An arginine on a short helix of Xcc1710-like domain-containing protein puts a positive charge beside the hydrophobic side chains of the site explored here.

Target sequence: MDLNLQTPGNHLYIRSVSDAGVQVVDRLMVGPIILSASQLLTDWPVSHWRQLSEGSLEPVFALRPEIVLLGTGAVQVFPPPELMMCFHRRGIGIEVMTTPAACRTFNVLVADRRNVVAALLPPGLSPEA

Starting minibinder, 86 residues: SEADRRFRRKLDAFKAIDLSEVTTDEDMDDLIALIAILKYLPADGIEDEDLRREAKKYMAKLRRFAEENMPEEFRRQARALFDAFQ

Structure prediction before any mutation:
């Protein structure tokens, strides 16, 4: 099912997602990333959803998004309410989903020029311990 | 407006999806993405009230489909999206 009816041309987009990682344009990303229309941040030191905090999310907030998609890996997890409130206090729409769903959502919203940031844990990185 | 026309095209394409053919985990991820897209695409820039009403009606159809047909793991994701939509 192809939800994106426009060819991406002048913004970053996700070409594919698999156990091997998340392919942003021509780069395969095997670690956690933060992605917007114009920026790909690869030195985000969050390898597990339990490490998410207002502090670790600062690189996300610094991009001044209207919408944040939190991709939690191969399975969806629900962050604690305190973390969700960090987004609500800032007027940011936050959605939590699997990384594959987040990637598909990102591509369509960014193509429609929405101010969206994806914070993605790769599907192969974080087996539940 | 151009925003209205872009949204109309997307909504029409989404409505053409045969929900009876949504069966695999990949299809379920696509449907979760569709729900999220519909939540955020009709931003303040859509001027056509009939178009906004049609989108809400379609979202209600998706809510019913999810509750009746999705496996529990995907149903939980869909519920989270729909609950915040209200």
């Amino acid at each position: 099912m192809d939800l994106n009816l426009q060819t991406p041309g002048n913004h970053l987009y996700i070409r594919s997602v698999s156990d091997a990682g998340v392919q942003v344009v021509d780069r395969l990303m095997v670690g956690p990333i933060i992605l917007s229309a114009s920026q790909l941040l690869t030195d985000w030191p969050v390898s597990h959803w339990r490490q998410l905090s207002e502090g670790s999310l600062e690189p996300v907030f610094a991009l001044r998004p209207e919408i944040v998609l939190l991709g939690t890996g191969a399975v969806q997890v629900f962050p604690p309410p305190e973390l969700m409130m960090c987004f609500h206090r800032r007027g940011i729409g936050i959605e939590v989903m699997t990384t594959p769903a987040a990637c598909r959502t990102f591509n369509v919203l960014v193509a429609d020029r929405r101010n969206v940031v994806a914070a993605l844990l790769p599907p192969g990185l974080s087996p539940e311990a | 407006s151009e925003a209205d026309r872009r949204f109309r095209r997307k909504l029409d394409a989404f409505k053409a999806i045969d929900l009876s053919e949504v069966t695999t985990d990949e299809d379920m991820d696509d449907l979760i993405a569709l729900i999220a897209i519909l939540k955020y695409l009709p931003a303040d820039g859509i001027e056509d009230e009939d178009l906004r009403r049609e989108a809400k009606k379609y979202m209600a159809k998706l809510r019913r489909f999810a509750e009746e047909n999705m496996p529990e793991e995907f149903r939980r994701q869909a519920r989270a999206l729909f609950d915040a939509f209200q």

The binder's second helix lies along this site, with E26 and D30 pairing with that arginine, target R104. Every structure and outcome here reflects how a structure prediction model sees the interface, not a laboratory measurement. Each mutant is compared with the incumbent, the best design so far.

## Valine at 14

What does F14V do in the binder's first helix? It is predicted to diminish binding. Neither side chain consistently touches the target, yet the binder shifts, losing packing against target L109, F78 and Q76. The ring may help hold the binder's helices in place.

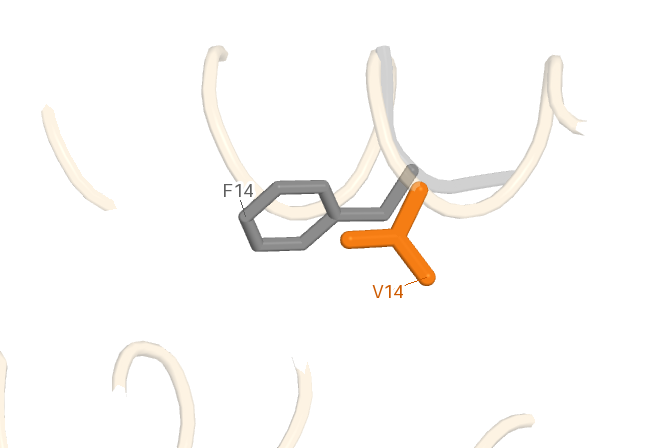
F14V is shown with the old binder laid onto the new pose, old side chain gray and new orange; target residues, blue in close-ups, are too distant to appear. Here and below, any dashes link polar atoms that lie close in one sampled model; a bond that most other predictions lack is treated as absent in the text.

## Glutamine at 43

Does A43Q, in a binder loop, matter? It is predicted to be harmless, without helping. Glutamine rests against target R114, which alanine only grazes, but the added contact brings no evident benefit, and A43 stays.

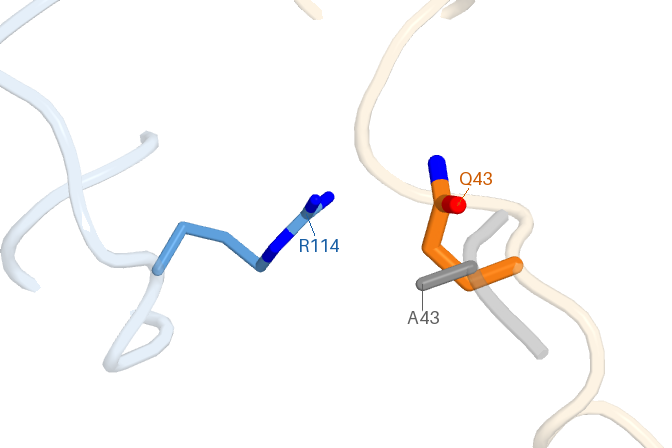
A43Q is shown with target R114.

## Serine at 33

How does A33S fare in the second helix? Predicted binding is about the same, so it is not kept. Alanine's packing against target R104 gives way to hydrogen bonds with target T105 and the A101 backbone, apparently an even trade.

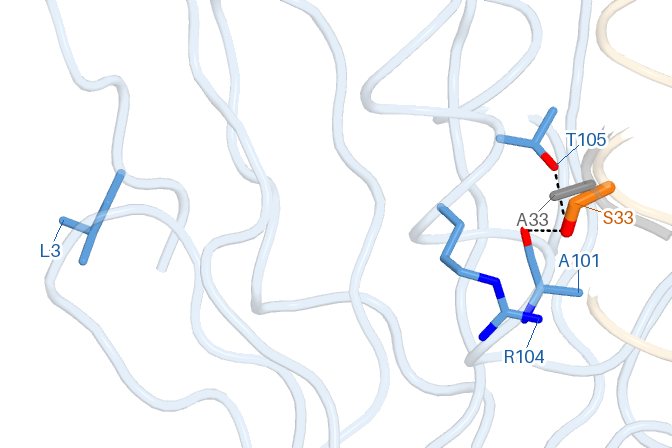
A33S is shown with target L3, A101, R104 and T105.

## Glycine at 33, valine at 37

What if A33G and I37V trim that helix together? The mutant is predicted to bind worse, and the model cannot place it reliably. In the incumbent, A33 meets target R104, and I37 covers target T105 and V108. Lost packing or glycine's flexibility could be responsible, but the mutations' effects cannot be separated.

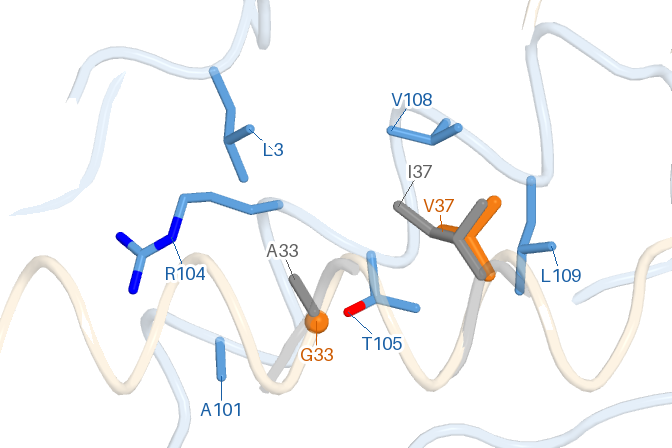
A33G and I37V are shown with target residues including R104, T105 and V108.

## Lysine at 25, aspartate at 26

What comes of D25K with E26D, at the start of the second helix? The pair is predicted to boost binding and is carried forward. K25 hydrogen-bonds to the backbone of target A74, where D25 had no lasting partner, while the shorter D26 retains the salt bridge to target R104. Neither mutation can be credited alone.

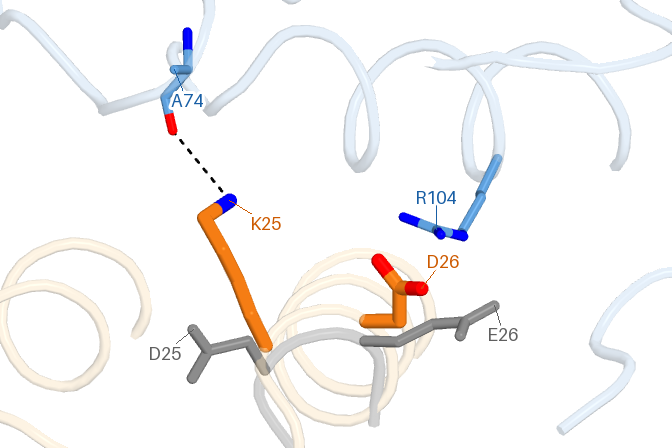
D25K and E26D are shown with target A74 and R104.

## Arginine at 14

How does the first helix take F14R? By the model, this mutant is less likely to bind. In the current incumbent F14 lies against target L3, whereas arginine merely brushes target V108. Together with the valine result, this suggests a need for hydrophobic bulk.

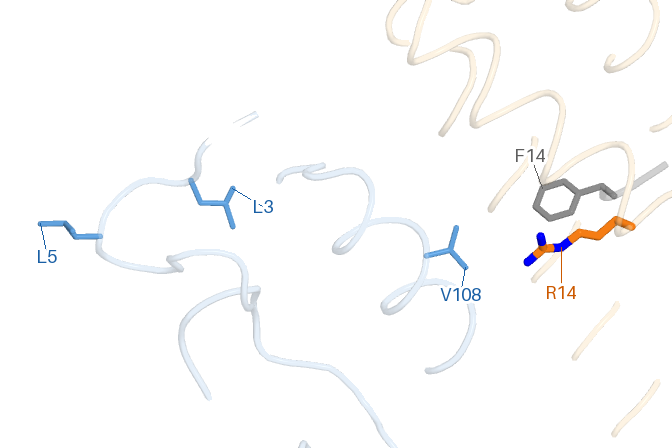
F14R is shown with target L3, L5 and V108.

## Leucine at 29

What happens when D29L removes a charge from the second helix? It is predicted to be harmful. Leucine contacts target P100 and R104, but gives up aspartate's hydrogen bond to target T98 and salt bridge to R104. Those polar bonds appear to be worth more than the new packing.

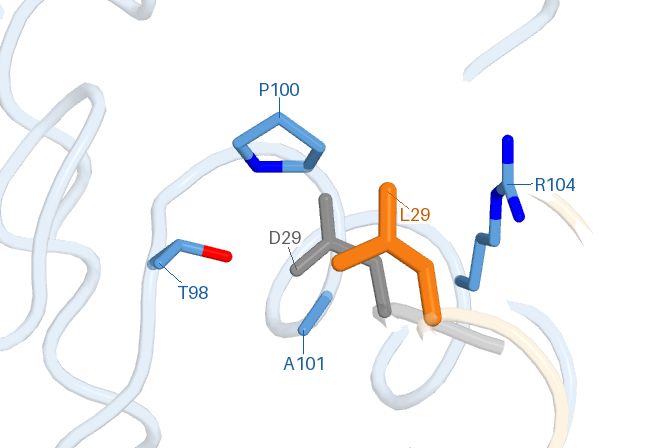
D29L is shown with target T98, P100, A101 and R104.

## Threonine at 40

And Y40T, near that helix's far end? It is predicted to diminish binding sharply, leaving no dependable pose. Tyrosine lies across target I67, E95 and L109 and hydrogen-bonds to E95, with a backbone hydrogen bond to target R114. Threonine also has a hydroxyl, but is probably too short to span this surface.

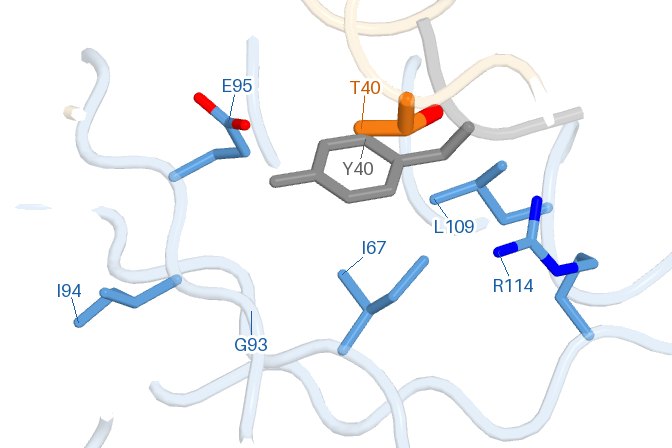
Y40T is shown with target residues including I67, E95, L109 and R114.

## Glutamine at 30

Does D30Q, in the second helix, change anything? It is predicted to leave binding much as it was, and D30 remains. The salt bridge to target R104 disappears, but glutamine keeps the packing there and hydrogen-bonds to the backbone of target M1, D2 and L3, which may compensate.

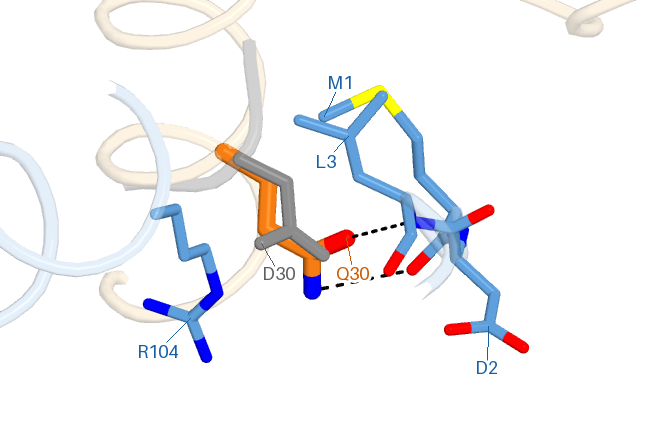
D30Q is shown with target M1, D2, L3 and R104.

## Arginine at 29

What does the charge reversal D29R bring? The mutant is predicted to bind far worse. The model finds no convincing placement, so new contacts cannot be read. Arginine plausibly repels target R104, aspartate's former partner, which would fit a penalty larger than that of neutral leucine.

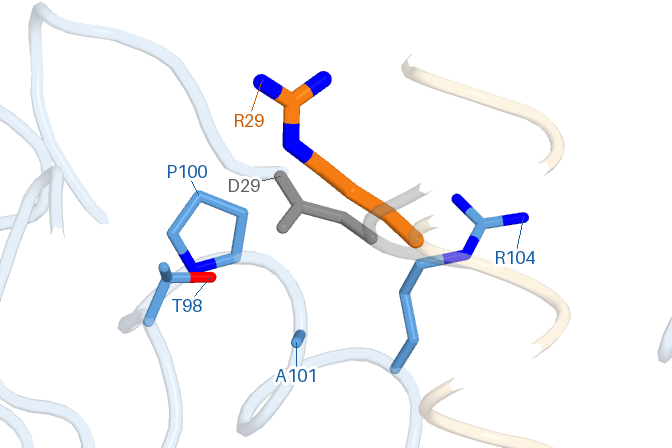
D29R is shown with target T98, P100, A101 and R104.

## Methionine at 36

How does A36M play out in the second helix? It is predicted to be very harmful. Alanine only skims target M97 and T105, while methionine reaches target L69, E95, T105 and L109. However, the binder moves, and its D29 loses the hydrogen bond to target T98. The extra bulk seems to lever the helix out of position.

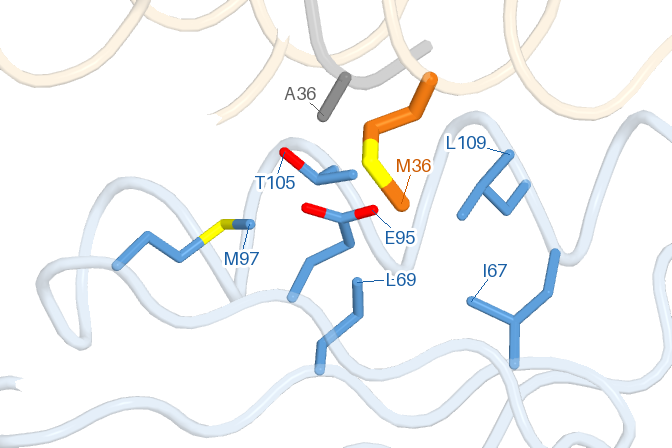
A36M is shown with target I67, L69, E95, M97, T105 and L109.

## Arginine at 45

What about G45R, in the loop after that helix? This mutant is predicted to bind better and becomes the incumbent. Glycine had no stable contact, but arginine forms a salt bridge with target D112 and hydrogen-bonds to the backbone of target D112 and R113. These bonds apparently outweigh the like charge of target R114, against which it rests.

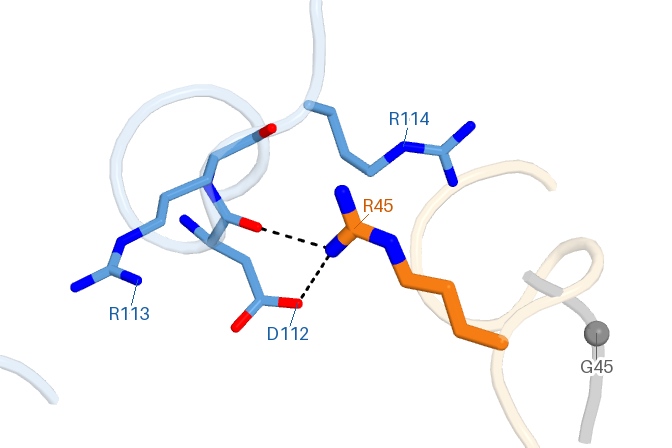
G45R is shown with target D112, R113 and R114.

## Tyrosine at 30, tryptophan at 43

Where do the aromatic mutations D30Y and A43W lead? Together they are predicted to diminish binding greatly. Y30 touches target R104 without the salt bridge, W43 finds no steady partner, and binder F14 and L34 lose hold of target L3. Either mutation, or both, could be responsible.

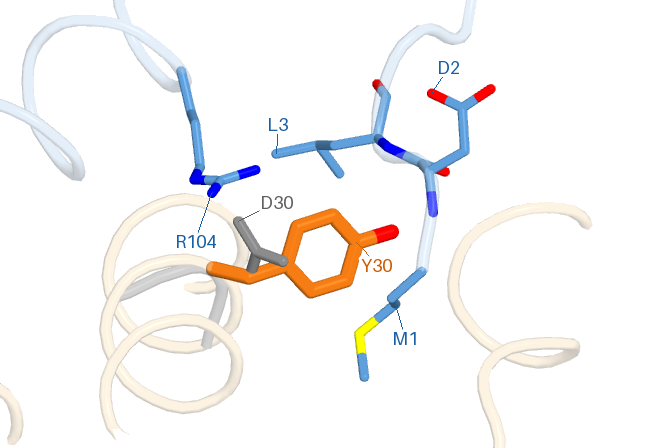
D30Y is shown with target M1, D2, L3 and R104.

## Phenylalanine at 34

What follows from L34F, a hydrophobic swap in the second helix? The model makes this mutant much less likely to bind. Leucine sits against target L3; phenylalanine does not, and binder F14, I17 and D30 also lose contact with target L3 or M1. The ring may disrupt the surface that cradles the target's N-terminus.

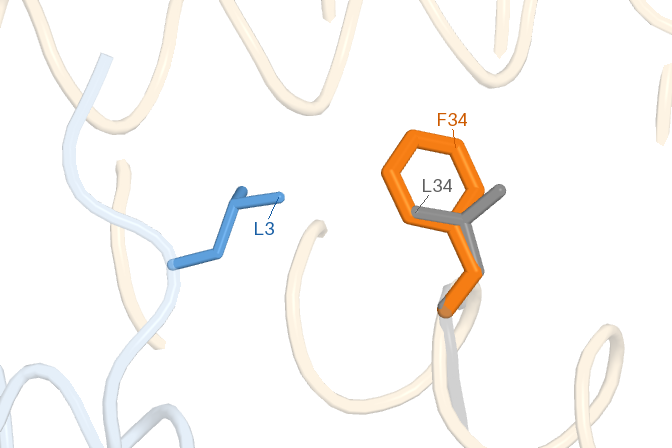
L34F is shown with target L3.

## Lysine at 77

What is the effect of Q77K in the fourth helix? It is predicted to be helpful, and is kept. Lysine preserves glutamine's contact with target Q76, adding packing against target F78, a salt bridge to target E95 and a hydrogen bond to the target V96 backbone. Its long chain and charged tip seem suited to neighbouring aromatic and acidic residues.

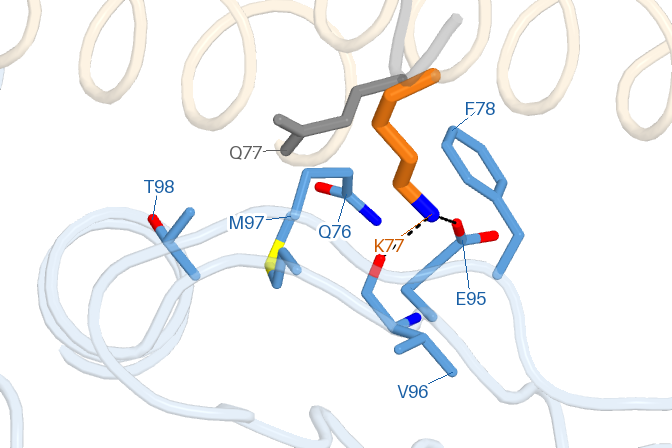
Q77K is shown with target residues including Q76, F78, E95 and V96.

## Glutamine at 25, aspartate at 81

How do K25Q and L81D, in the second and fourth helices, fare together? The mutant is predicted to bind far worse, in a shifted pose. Q25 loses the hydrogen bond to target A74. D81 abandons leucine's packing against target E95 and only grazes target W49, R50 and P127. Repulsion from E95 is plausible, but neither mutation is tested alone.

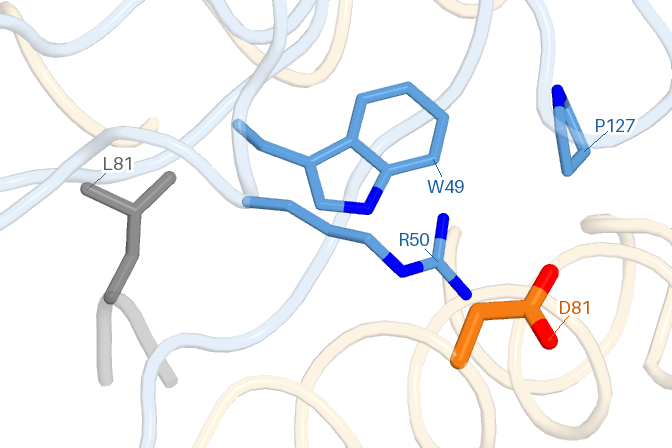
L81D is shown with target W49, R50 and P127, the old binder laid onto the new pose.

## The resulting design

The overall best design carries D25K, E26D, G45R and Q77K. It is predicted to bind far better than the start, with a confidently modelled interface.

Final sequence: SEADRRFRRKLDAFKAIDLSEVTTKDDMDDLIALIAILKYLPADRIEDEDLRREAKKYMAKLRRFAEENMPEEFRRKARALFDAFQ

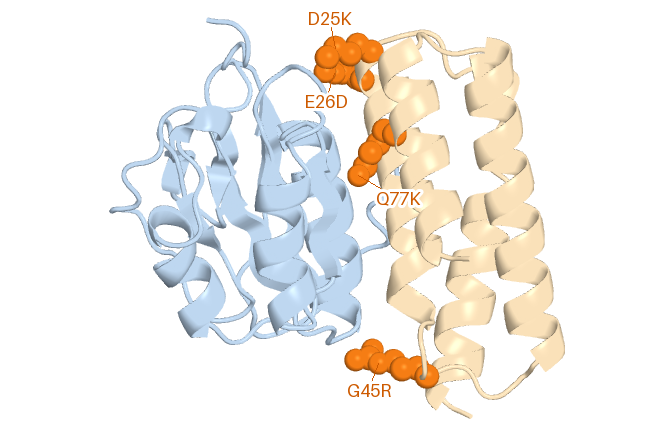
The final complex is shown with the target pale blue, the binder pale orange and side chains that differ from the start as orange spheres.

What does this target want from a binder? The predictions favor a closely seated helix with an acid at 29 near target T98 and R104, small residues at 33 and 36, and tyrosine at 40 across target I67, E95 and L109. Binder F14 and L34 supply hydrophobic cover near target L3, as I37 does at target V108, while position 30 accepts aspartate or glutamine.

Around this core, the predictions favor long, positive side chains that reach target acids or backbone: R45 by target D112, K77 by target E95, and K25 by target A74, though K25's gain is seen only together with D26. They disfavor leucine or arginine at 29, valine or arginine at 14, threonine at 40 and added bulk at 34 or 36, along with the pairs A33G with I37V, D30Y with A43W, and K25Q with L81D.